# Design review: a minibinder against the Collinsella HPr family phosphocarrier protein

The binder covered a largely helical surface of the HPr family phosphocarrier protein from Collinsella. Alanine, leucine and methionine side chains made much of this surface nonpolar, with histidine, arginine, serine and aspartate supplying its polar groups. All structures and binding effects described here were predicted by computation, and none was measured in a laboratory.

Target sequence: MIEFSHVISDAEGLHARPVALVASAVHPWESSVTVTCRGASTSARDLMGLMGLCARRGDELAVRVEGPDEEACAAALREVFTF

Starting binder, 73 residues: SEAESKIIGEVILENVKKFLKKFKAVVASSGSSSATATAKAKLKKFKKAVKEVKEDVGDNEALEEALNLLDEF

Predicted starting complex, target first:
């Protein structure tokens, strides 16, 4: 199990573009990836779930990666959490 | 890049197909008009999100198919 966090700096928050990038980064991996914001959690594979977090600039996203390929998956994910 | 846009399109299309399977089940079930209204609101949000991505990464076959599927409802 690997966990990391990211504080959103994008003026538009977790909008459609970063959501699509995150879900795309997770796509080739088998690990489960959970994103939590202000106590609400969703799968990083679920575009509607991610947008439904309604995360804004300044919000902290907690990312949990767990699975057989969790190290590679988490490394790939860190690269796209730049929003 | 063209490769990134293709992957994004494929992921979006997969998500749209999963959403529409659930959407059809909610609409087909008799009973709660509140559940149907919620599902329709999510559909509208999904359409908007896909259009925004298309504006950003450009057009491709998967994104067009995703929008076409969403527009059927």
């Amino acid at each position: 199990m690997i966990e990391f966090s990211h504080v959103i700096s994008d003026a538009e928050g977790l909008h459609a573009r970063p959501v699509a990038l995150v879900a795309s980064a997770v796509h080739p991996w088998e690990s489960s990836v959970t994103v939590t914001c202000r106590g609400a959690s969703t799968s990083a594979r679920d575009l509607m779930g991610l947008m439904g977090l309604c995360a804004r600039r300044g919000d902290e996203l907690a990312v949990r990666v767990e699975g057989p390929d969790e190290e590679a998956c988490a490394a790939a994910l860190r690269e796209v959490f730049t929003f | 890049s063209e490769a990134e846009s293709k992957i994004i399109g494929e992921v979006i299309l997969e998500n749209v197909k999963k959403f529409l399977k659930k959407f059809k089940a909610v609409v087909a079930s008799s009973g709660s008009s509140s559940a149907t209204a919620t599902a329709k609101a999510k559909l509208k949000k999904f359409k908007k999100a896909v259009k925004e991505v298309k504006e950003d990464v450009g057009d491709n076959e998967a994104l067009e198919e995703a929008l076409n599927l969403l527009d059927e409802f």

Two stretches of the target formed the site. One ran from the loop residue His15 through the helical residues Ala16, Arg17, Ala20, Leu21, Ala23, Ser24 and His27. The other comprised Arg45 and Asp46 in a loop, followed by Leu47, Met48 and Met51 in a helix.

On helix 1 of the starting binder, Val11 lay against target Ala23, Ser24 and His27, and Asn15 reached the target backbone at Arg45 and Leu47. On helix 2, Lys42 and Phe46 met target Met48, Ala49 met Met51, Val53 met Ala16, and Asp56 paired with Arg17. Each new design was built from and compared with the working design, meaning the best one so far.

## Ala49→Lys

Against the target, the Ala49→Lys design was predicted to perform far worse than the starting binder. Ala49, on helix 2, had rested against target Met51, and the lysine variant could not be placed reliably on the target. A long, charged side chain probably fitted poorly where a methyl group had met a nonpolar neighbour. Alanine was kept.

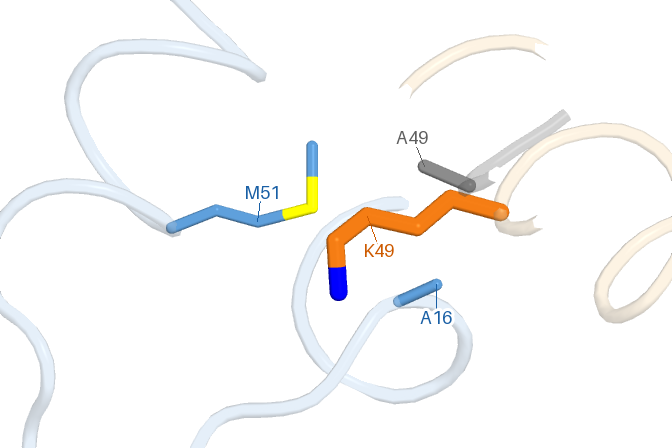
Binder edit Ala49→Lys beside target Ala16 and Met51, with the old side chain in gray, the new one in orange and target residues in blue. Only one of the repeated predictions is pictured each time, with dashes for its possible hydrogen bonds; some don't hold up in repeat predictions, and the text doesn't count them.

## Ile8→Ala/Asp56→Glu

Ile8→Ala/Asp56→Glu greatly weakened predicted binding. Ile8, on helix 1, had grazed target Ala20, Leu21 and Ser24, while binder Asp56 had formed a salt bridge with target Arg17. Alanine removed nonpolar bulk, and glutamate held the same charge farther from the backbone. No dependable complex emerged, and either edit could have been responsible. Both were dropped.

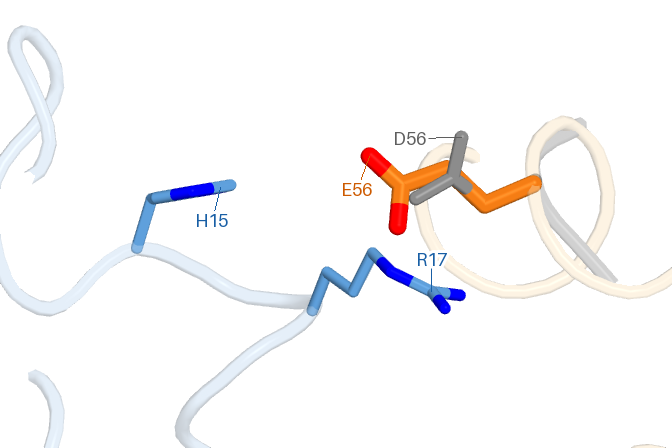
Binder edit Asp56→Glu near target His15 and Arg17, with the variant laid onto the earlier design's pose.

## Ile8→Leu/Asp56→Glu

In the modelling, the Ile8→Leu/Asp56→Glu design seemed to bind far less strongly than the working design. Leucine preserved the bulk that Ile8 had offered to target Ala20, Leu21 and Ser24, yet the binder's placement was again uncertain. Binder Glu56, common to this design and the previous one, was a reasonable suspect, but it was never tested alone, and position 8 might have needed isoleucine's shape. Neither edit was kept.

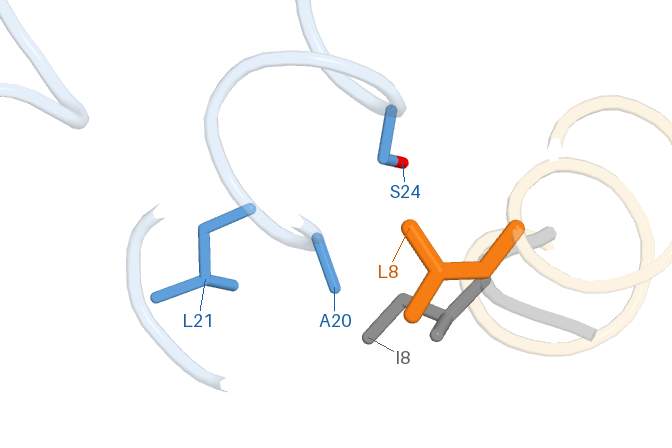
Binder edit Ile8→Leu with target Ala20, Leu21 and Ser24.

## Asn15→Leu/Lys45→Arg

With Asn15→Leu/Lys45→Arg made, recognition of the target was expected to deteriorate sharply. Binder Asn15 had hydrogen-bonded to the backbone of target Arg45 and Leu47 and leaned on Leu47, whereas Lys45, on helix 2, had only brushed target Met48. Leucine's side chain cannot form hydrogen bonds, which made it the likelier cause, although the edits were not separated and no trustworthy bound structure resulted. The pair was discarded.

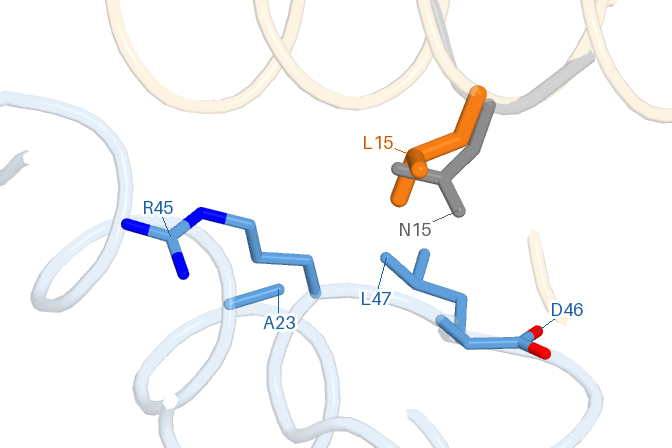
Binder edit Asn15→Leu among target Ala23, Arg45, Asp46 and Leu47, with the variant superimposed on the earlier design's pose.

## Ile7→Ser/Ile8→Gln

If Ile7→Ser/Ile8→Gln was introduced, binding was predicted to weaken greatly. Both helix 1 isoleucines had made only light contact, Ile7 with target Ser24 and Ile8 with Ala20, Leu21 and Ser24. The variant had no well-defined position on the target. Polar replacements may have removed useful nonpolar cover or unsettled the helix, but such faint contacts did not explain so large a loss. The isoleucines stayed.

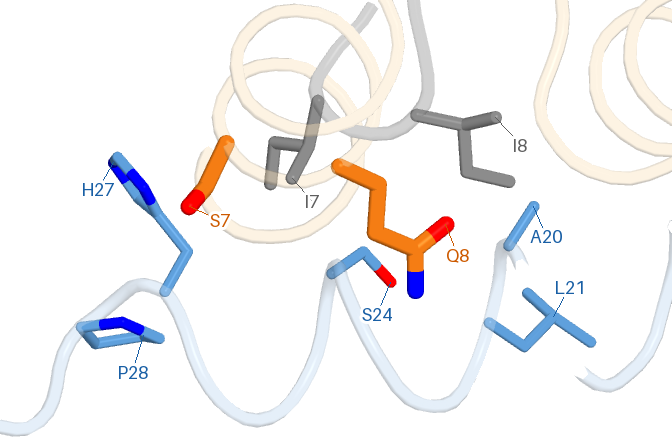
Binder edits Ile7→Ser/Ile8→Gln with target Ala20, Leu21, Ser24, His27 and Pro28.

## Val11→Phe/Asn15→Ala

When Val11→Phe/Asn15→Ala was introduced into the working design, computed binding was severely weakened. Binder Val11 had fitted against target Ala23, Ser24 and His27, where a phenyl ring may have been too large. Alanine at binder position 15 also removed the amide that had bonded to the target backbone. The complex could not be modelled with confidence, and the two effects could not be told apart. Neither edit went forward.

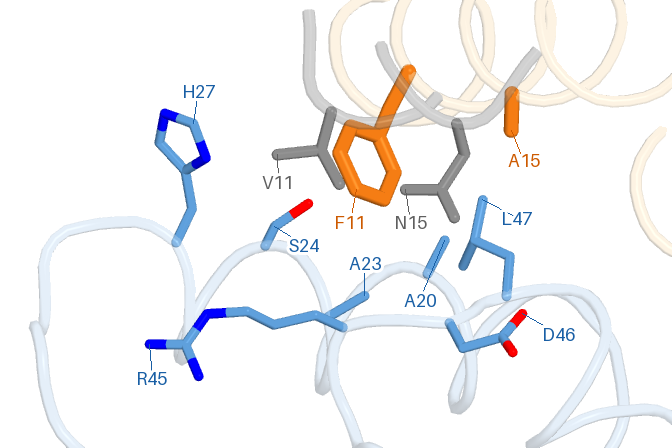
Binder edits Val11→Phe/Asn15→Ala with target Ala20, Ala23, Ser24, His27, Arg45, Asp46 and Leu47.

## Glu52→His

The Glu52→His design performed far worse against the target than the working design in the predictions. Glu52, on helix 2, had only skimmed target Ala16, and the histidine variant found no reliable placement. That slight contact did not account for the result, though losing a negative charge near target His15 and Arg17 might have mattered. Glutamate was retained.

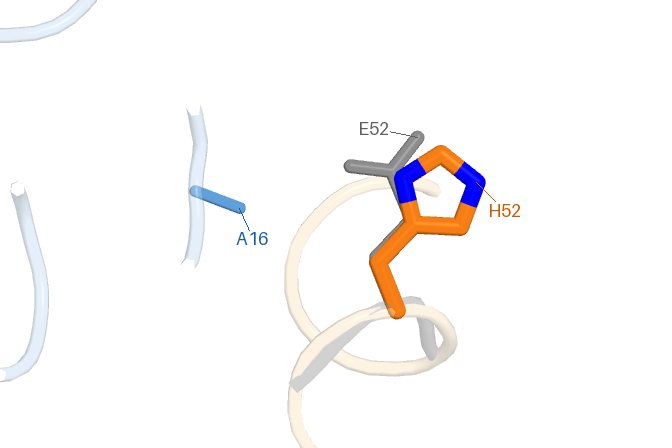
Binder edit Glu52→His beside target Ala16, with the variant laid onto the earlier design's pose.

## Ile7→Tyr

Ile7→Tyr sharply weakened modelled binding. Binder Ile7 had made only glancing contact with target Ser24, and with tyrosine the bound arrangement became uncertain. A large, rigid ring bearing a hydroxyl may have suited this spot less well than an aliphatic side chain. The edit was set aside.

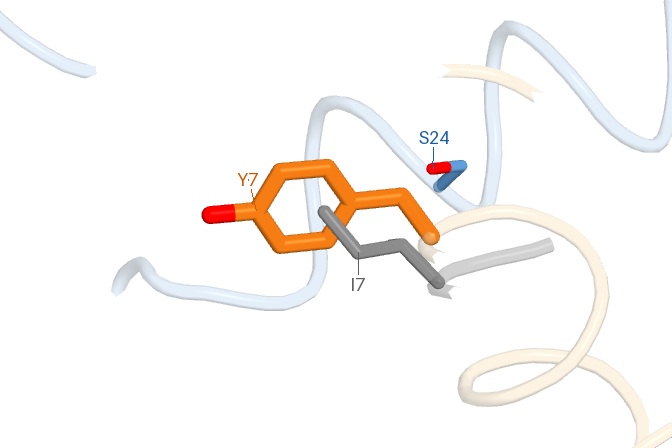
Binder edit Ile7→Tyr next to target Ser24.

## Asp56→Asn

The Asp56→Asn design appeared, by computation, to bind far less strongly than the working design. Binder Asp56 had lain against target Arg17 and formed a salt bridge with it. Asparagine kept roughly the same shape without the charge, and gave no convincing complex. It plausibly gave up the ionic attraction while offering nothing in exchange, and it was not adopted.

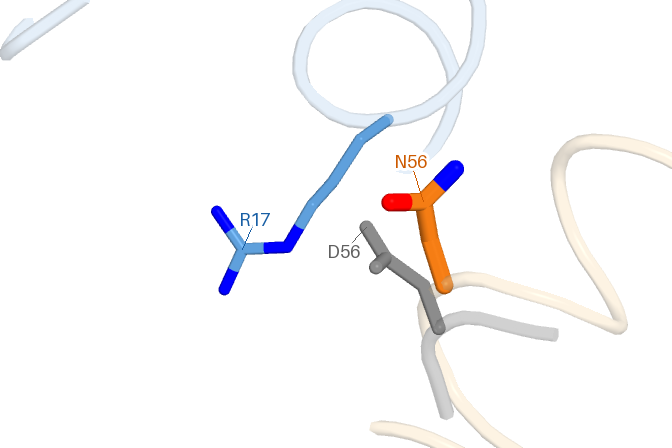
Binder edit Asp56→Asn next to target Arg17.

## Val11→Tyr/Asn15→Arg

Once Val11→Tyr/Asn15→Arg was made, predicted recognition of the target deteriorated greatly. Both edits enlarged compact helix 1 residues, one facing target Ala23, Ser24 and His27 and the other the backbone at Arg45 and Leu47. Arginine can donate hydrogen bonds, but with a very different reach from asparagine. Crowding at either site was possible, though no reliable structure was available to show it. Both edits were rejected.

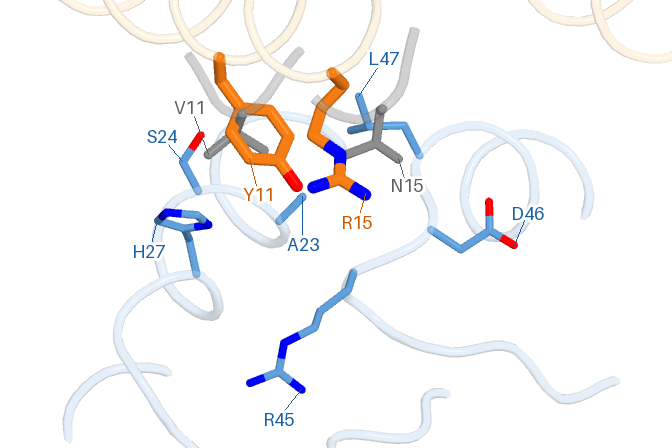
Binder edits Val11→Tyr/Asn15→Arg with target Ala23, Ser24, His27, Arg45, Asp46 and Leu47.

## Ile7→Val/Phe46→Trp

With Ile7→Val/Phe46→Trp in the binder, binding was expected to weaken, though less drastically than in the preceding designs. Valine shortened the side chain near target Ser24, and tryptophan enlarged the ring that had pressed on target Met48. The variant's position on the target was unresolved, so lost reach and excess bulk both remained possible causes. The working design was unchanged.

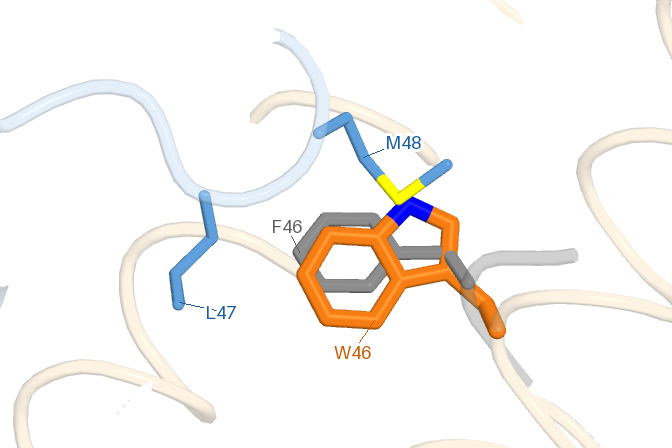
Binder edit Phe46→Trp with target Leu47 and Met48.

## Asn15→Ile

When Asn15→Ile was introduced alone, predicted binding was greatly weakened. Isoleucine might have seemed a natural partner for target Leu47, but it could not replace the asparagine's hydrogen bonds to the backbone of Arg45 and Leu47, and no dependable complex was obtained. Together with the paired designs carrying leucine, alanine or arginine here, this suggested that the site needed a short polar amide. Binder Asn15 stayed.

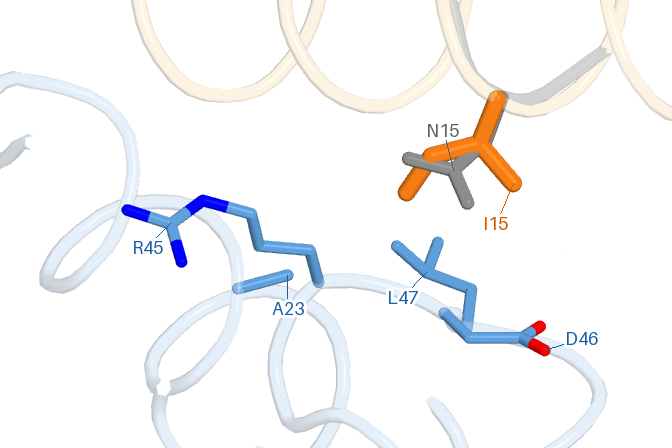
Binder edit Asn15→Ile among target Ala23, Arg45, Asp46 and Leu47, with the variant superimposed on the earlier design's pose.

## Lys42→Asn/Phe46→Leu

Against the target, the Lys42→Asn/Phe46→Leu design was predicted to perform better than the working design. Both helix 2 positions contacted target Met48 before and after, so no new partner explained the gain. Smaller side chains may have settled more comfortably around the methionine, in keeping with the poorer result for the design carrying Trp46, or removing a positive charge may have helped. Neither edit could be credited alone, and both entered the working design.

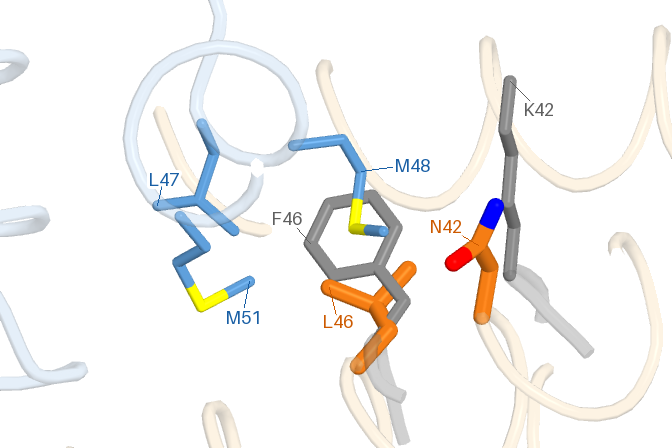
Binder edits Lys42→Asn/Phe46→Leu with target Leu47, Met48 and Met51.

## Asp56→Met

Asp56→Met improved predicted binding. The salt bridge disappeared, but methionine stayed against target Arg17 and also reached Leu21. Elsewhere, binder Ile12 gained contact with target Leu47. A long, flexible, nonpolar side chain can lie along an arginine's hydrocarbon stem and meet a nearby leucine, which probably more than repaid the lost charge. The short, polar asparagine tried earlier could have offered little such compensation. Met56 was carried forward.

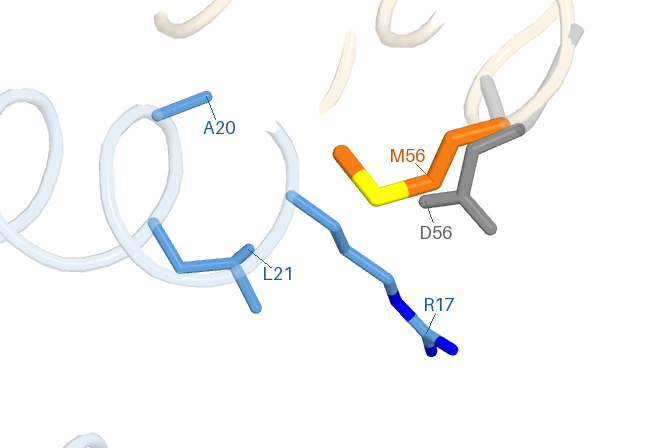
Binder edit Asp56→Met with target Arg17, Ala20 and Leu21.

## Ile8→Leu/Val11→Leu

The Ile8→Leu/Val11→Leu design seemed, as modelled, to bind far less strongly than the working design. Binder Ile8 had lightly touched target Ala20, Leu21 and Ser24, and Val11 had sat against Ala23, Ser24 and His27. The variant lacked a credible bound position. Since both replacements remained nonpolar, size or branching probably mattered at one or both sites. Neither was kept.

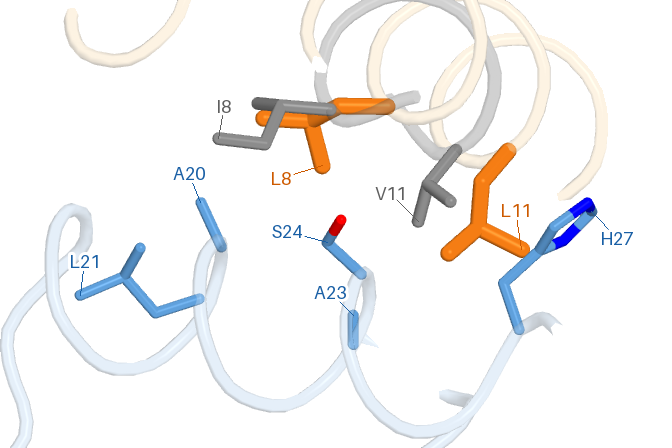
Binder edits Ile8→Leu/Val11→Leu with target Ala20, Leu21, Ala23, Ser24 and His27.

## Ile7→Leu/Lys45→Ile

With Ile7→Leu/Lys45→Ile made, recognition of the target was expected to improve. Binder Ile7 by now rested on target Ser24, and leucine kept that contact while extending to His27. Binder Lys45 had no consistent partner at this stage, whereas isoleucine brushed target Met51. Leucine may have reached the histidine without the bulk of tyrosine, and Ile45 may have added nonpolar cover, but their shares of the gain were unknown. Both joined the working design.

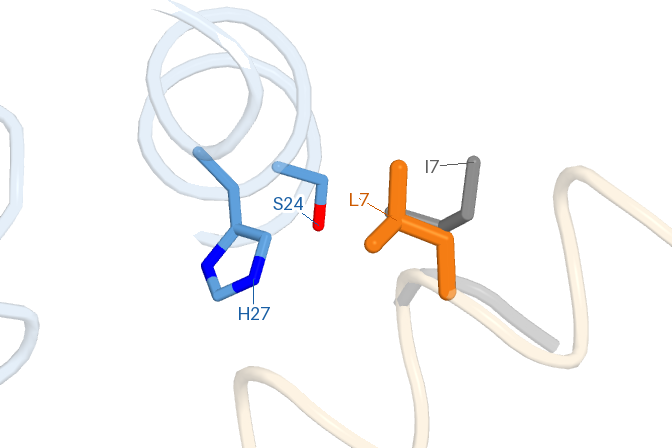
Binder edit Ile7→Leu with target Ser24 and His27.

## Met56→Asp

If Met56→Asp was introduced, restoring the original residue, binding was predicted to weaken. Aspartate recovered the salt bridge with target Arg17 but lost the contact with Leu21. This supported the inference that nonpolar contact spanning both residues was worth more here than the charge pair. Methionine remained.

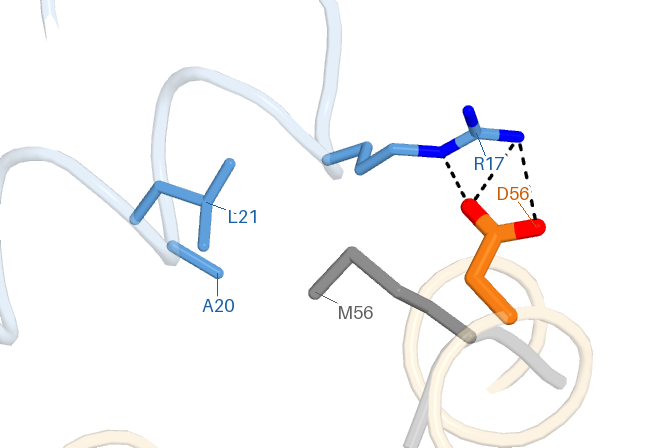
Binder edit Met56→Asp with target Arg17, Ala20 and Leu21.

## Ile8→Met

When Ile8→Met was introduced into the working design, computed binding was weakened. Methionine lay more firmly against target Ala20 and Leu21 than isoleucine had, but it no longer grazed Ser24, and binder Val11 also lost its contact with that serine. Closer contact at one position may have come at the expense of the neighbouring helical turn. Ile8 was retained.

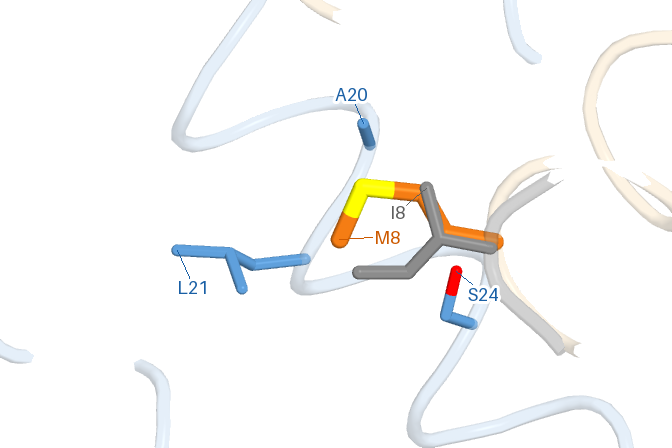
Binder edit Ile8→Met with target Ala20, Leu21 and Ser24.

## Ile8→Met/Ile12→Val

Against the target, the Ile8→Met/Ile12→Val design was predicted to perform on par with the working design. Binder Met8 again lay on target Ala20 and Leu21, and Val12 kept the contact that Ile12 had made with target Leu47, while binder Met56 lost touch with Leu21. Comparison with Ile8→Met alone suggested that the smaller valine offset the methionine's cost, perhaps by making room along helix 1. The pair brought no net gain and was not adopted.

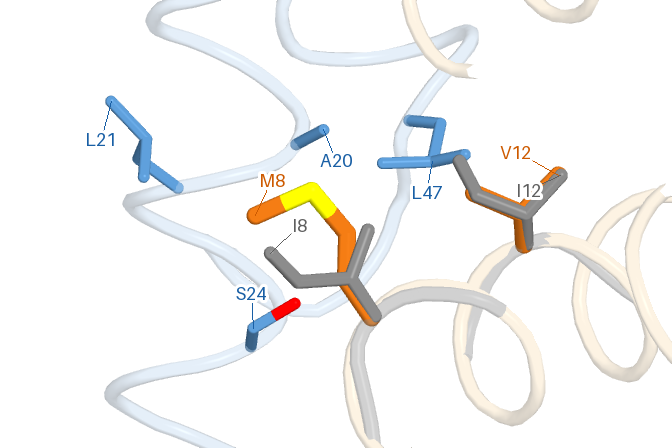
Binder edits Ile8→Met/Ile12→Val with target Ala20, Leu21, Ser24 and Leu47.

## The resulting design

The best design overall carried Ile7→Leu/Lys42→Asn/Lys45→Ile/Phe46→Leu/Asp56→Met. It was predicted to bind far better than the starting binder, and its interface was modelled with confidence.

Final sequence: SEAESKLIGEVILENVKKFLKKFKAVVASSGSSSATATAKANLKILKKAVKEVKEMVGDNEALEEALNLLDEF

Some unedited binder residues also had different contacts by the end. Glu52 hydrogen-bonded to target His15 and lay against Ala16, and Val53 met target Ala20 instead of Ala16. Asn15 kept its hydrogen bond to the backbone of target Leu47 but no longer showed the one to Arg45.

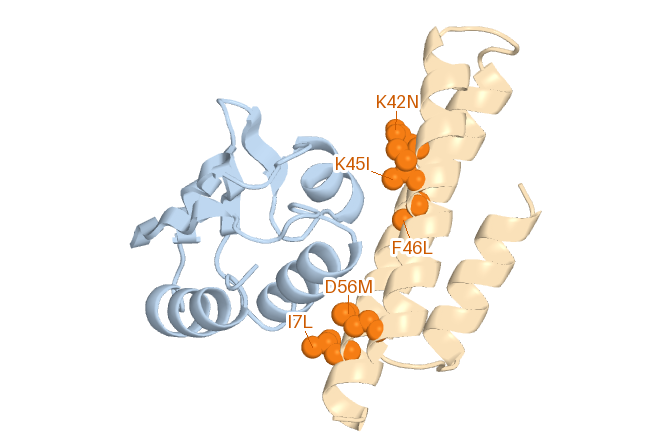
The whole final complex, with the target in pale blue, the binder in pale orange and side chains that differ from the start as orange spheres.

## What the target wanted from a binder

The predictions favored a two-helix face of mostly aliphatic side chains with a few well-placed polar groups. On binder helix 1, that meant leucine at position 7 against target Ser24 and His27, a compact valine at 11 against Ala23, Ser24 and His27, and a branched nonpolar residue at 12 against Leu47. Asparagine at 15 supplied the hydrogen bond to the target backbone, and no design that replaced isoleucine at 8 came out ahead.

On binder helix 2, the predictions favored Asn42 and Leu46 together against target Met48, and a small alanine at 49 against Met51. Ile45 sat near that methionine, though it was tested only alongside Leu7. Glutamate at 52 served target His15 and Ala16, valine at 53 covered Ala20, and methionine at 56 spanned Arg17 and Leu21 in preference to a salt bridge.

The clearest things to avoid, each predicted from a single edit, were tyrosine at binder position 7, methionine alone at 8, isoleucine at 15, lysine at 49, histidine at 52, and asparagine or a return to aspartate at 56. Paired edits also argued, less directly, against polar residues at 7 and 8, larger residues at 11, tryptophan at 46 and glutamate at 56.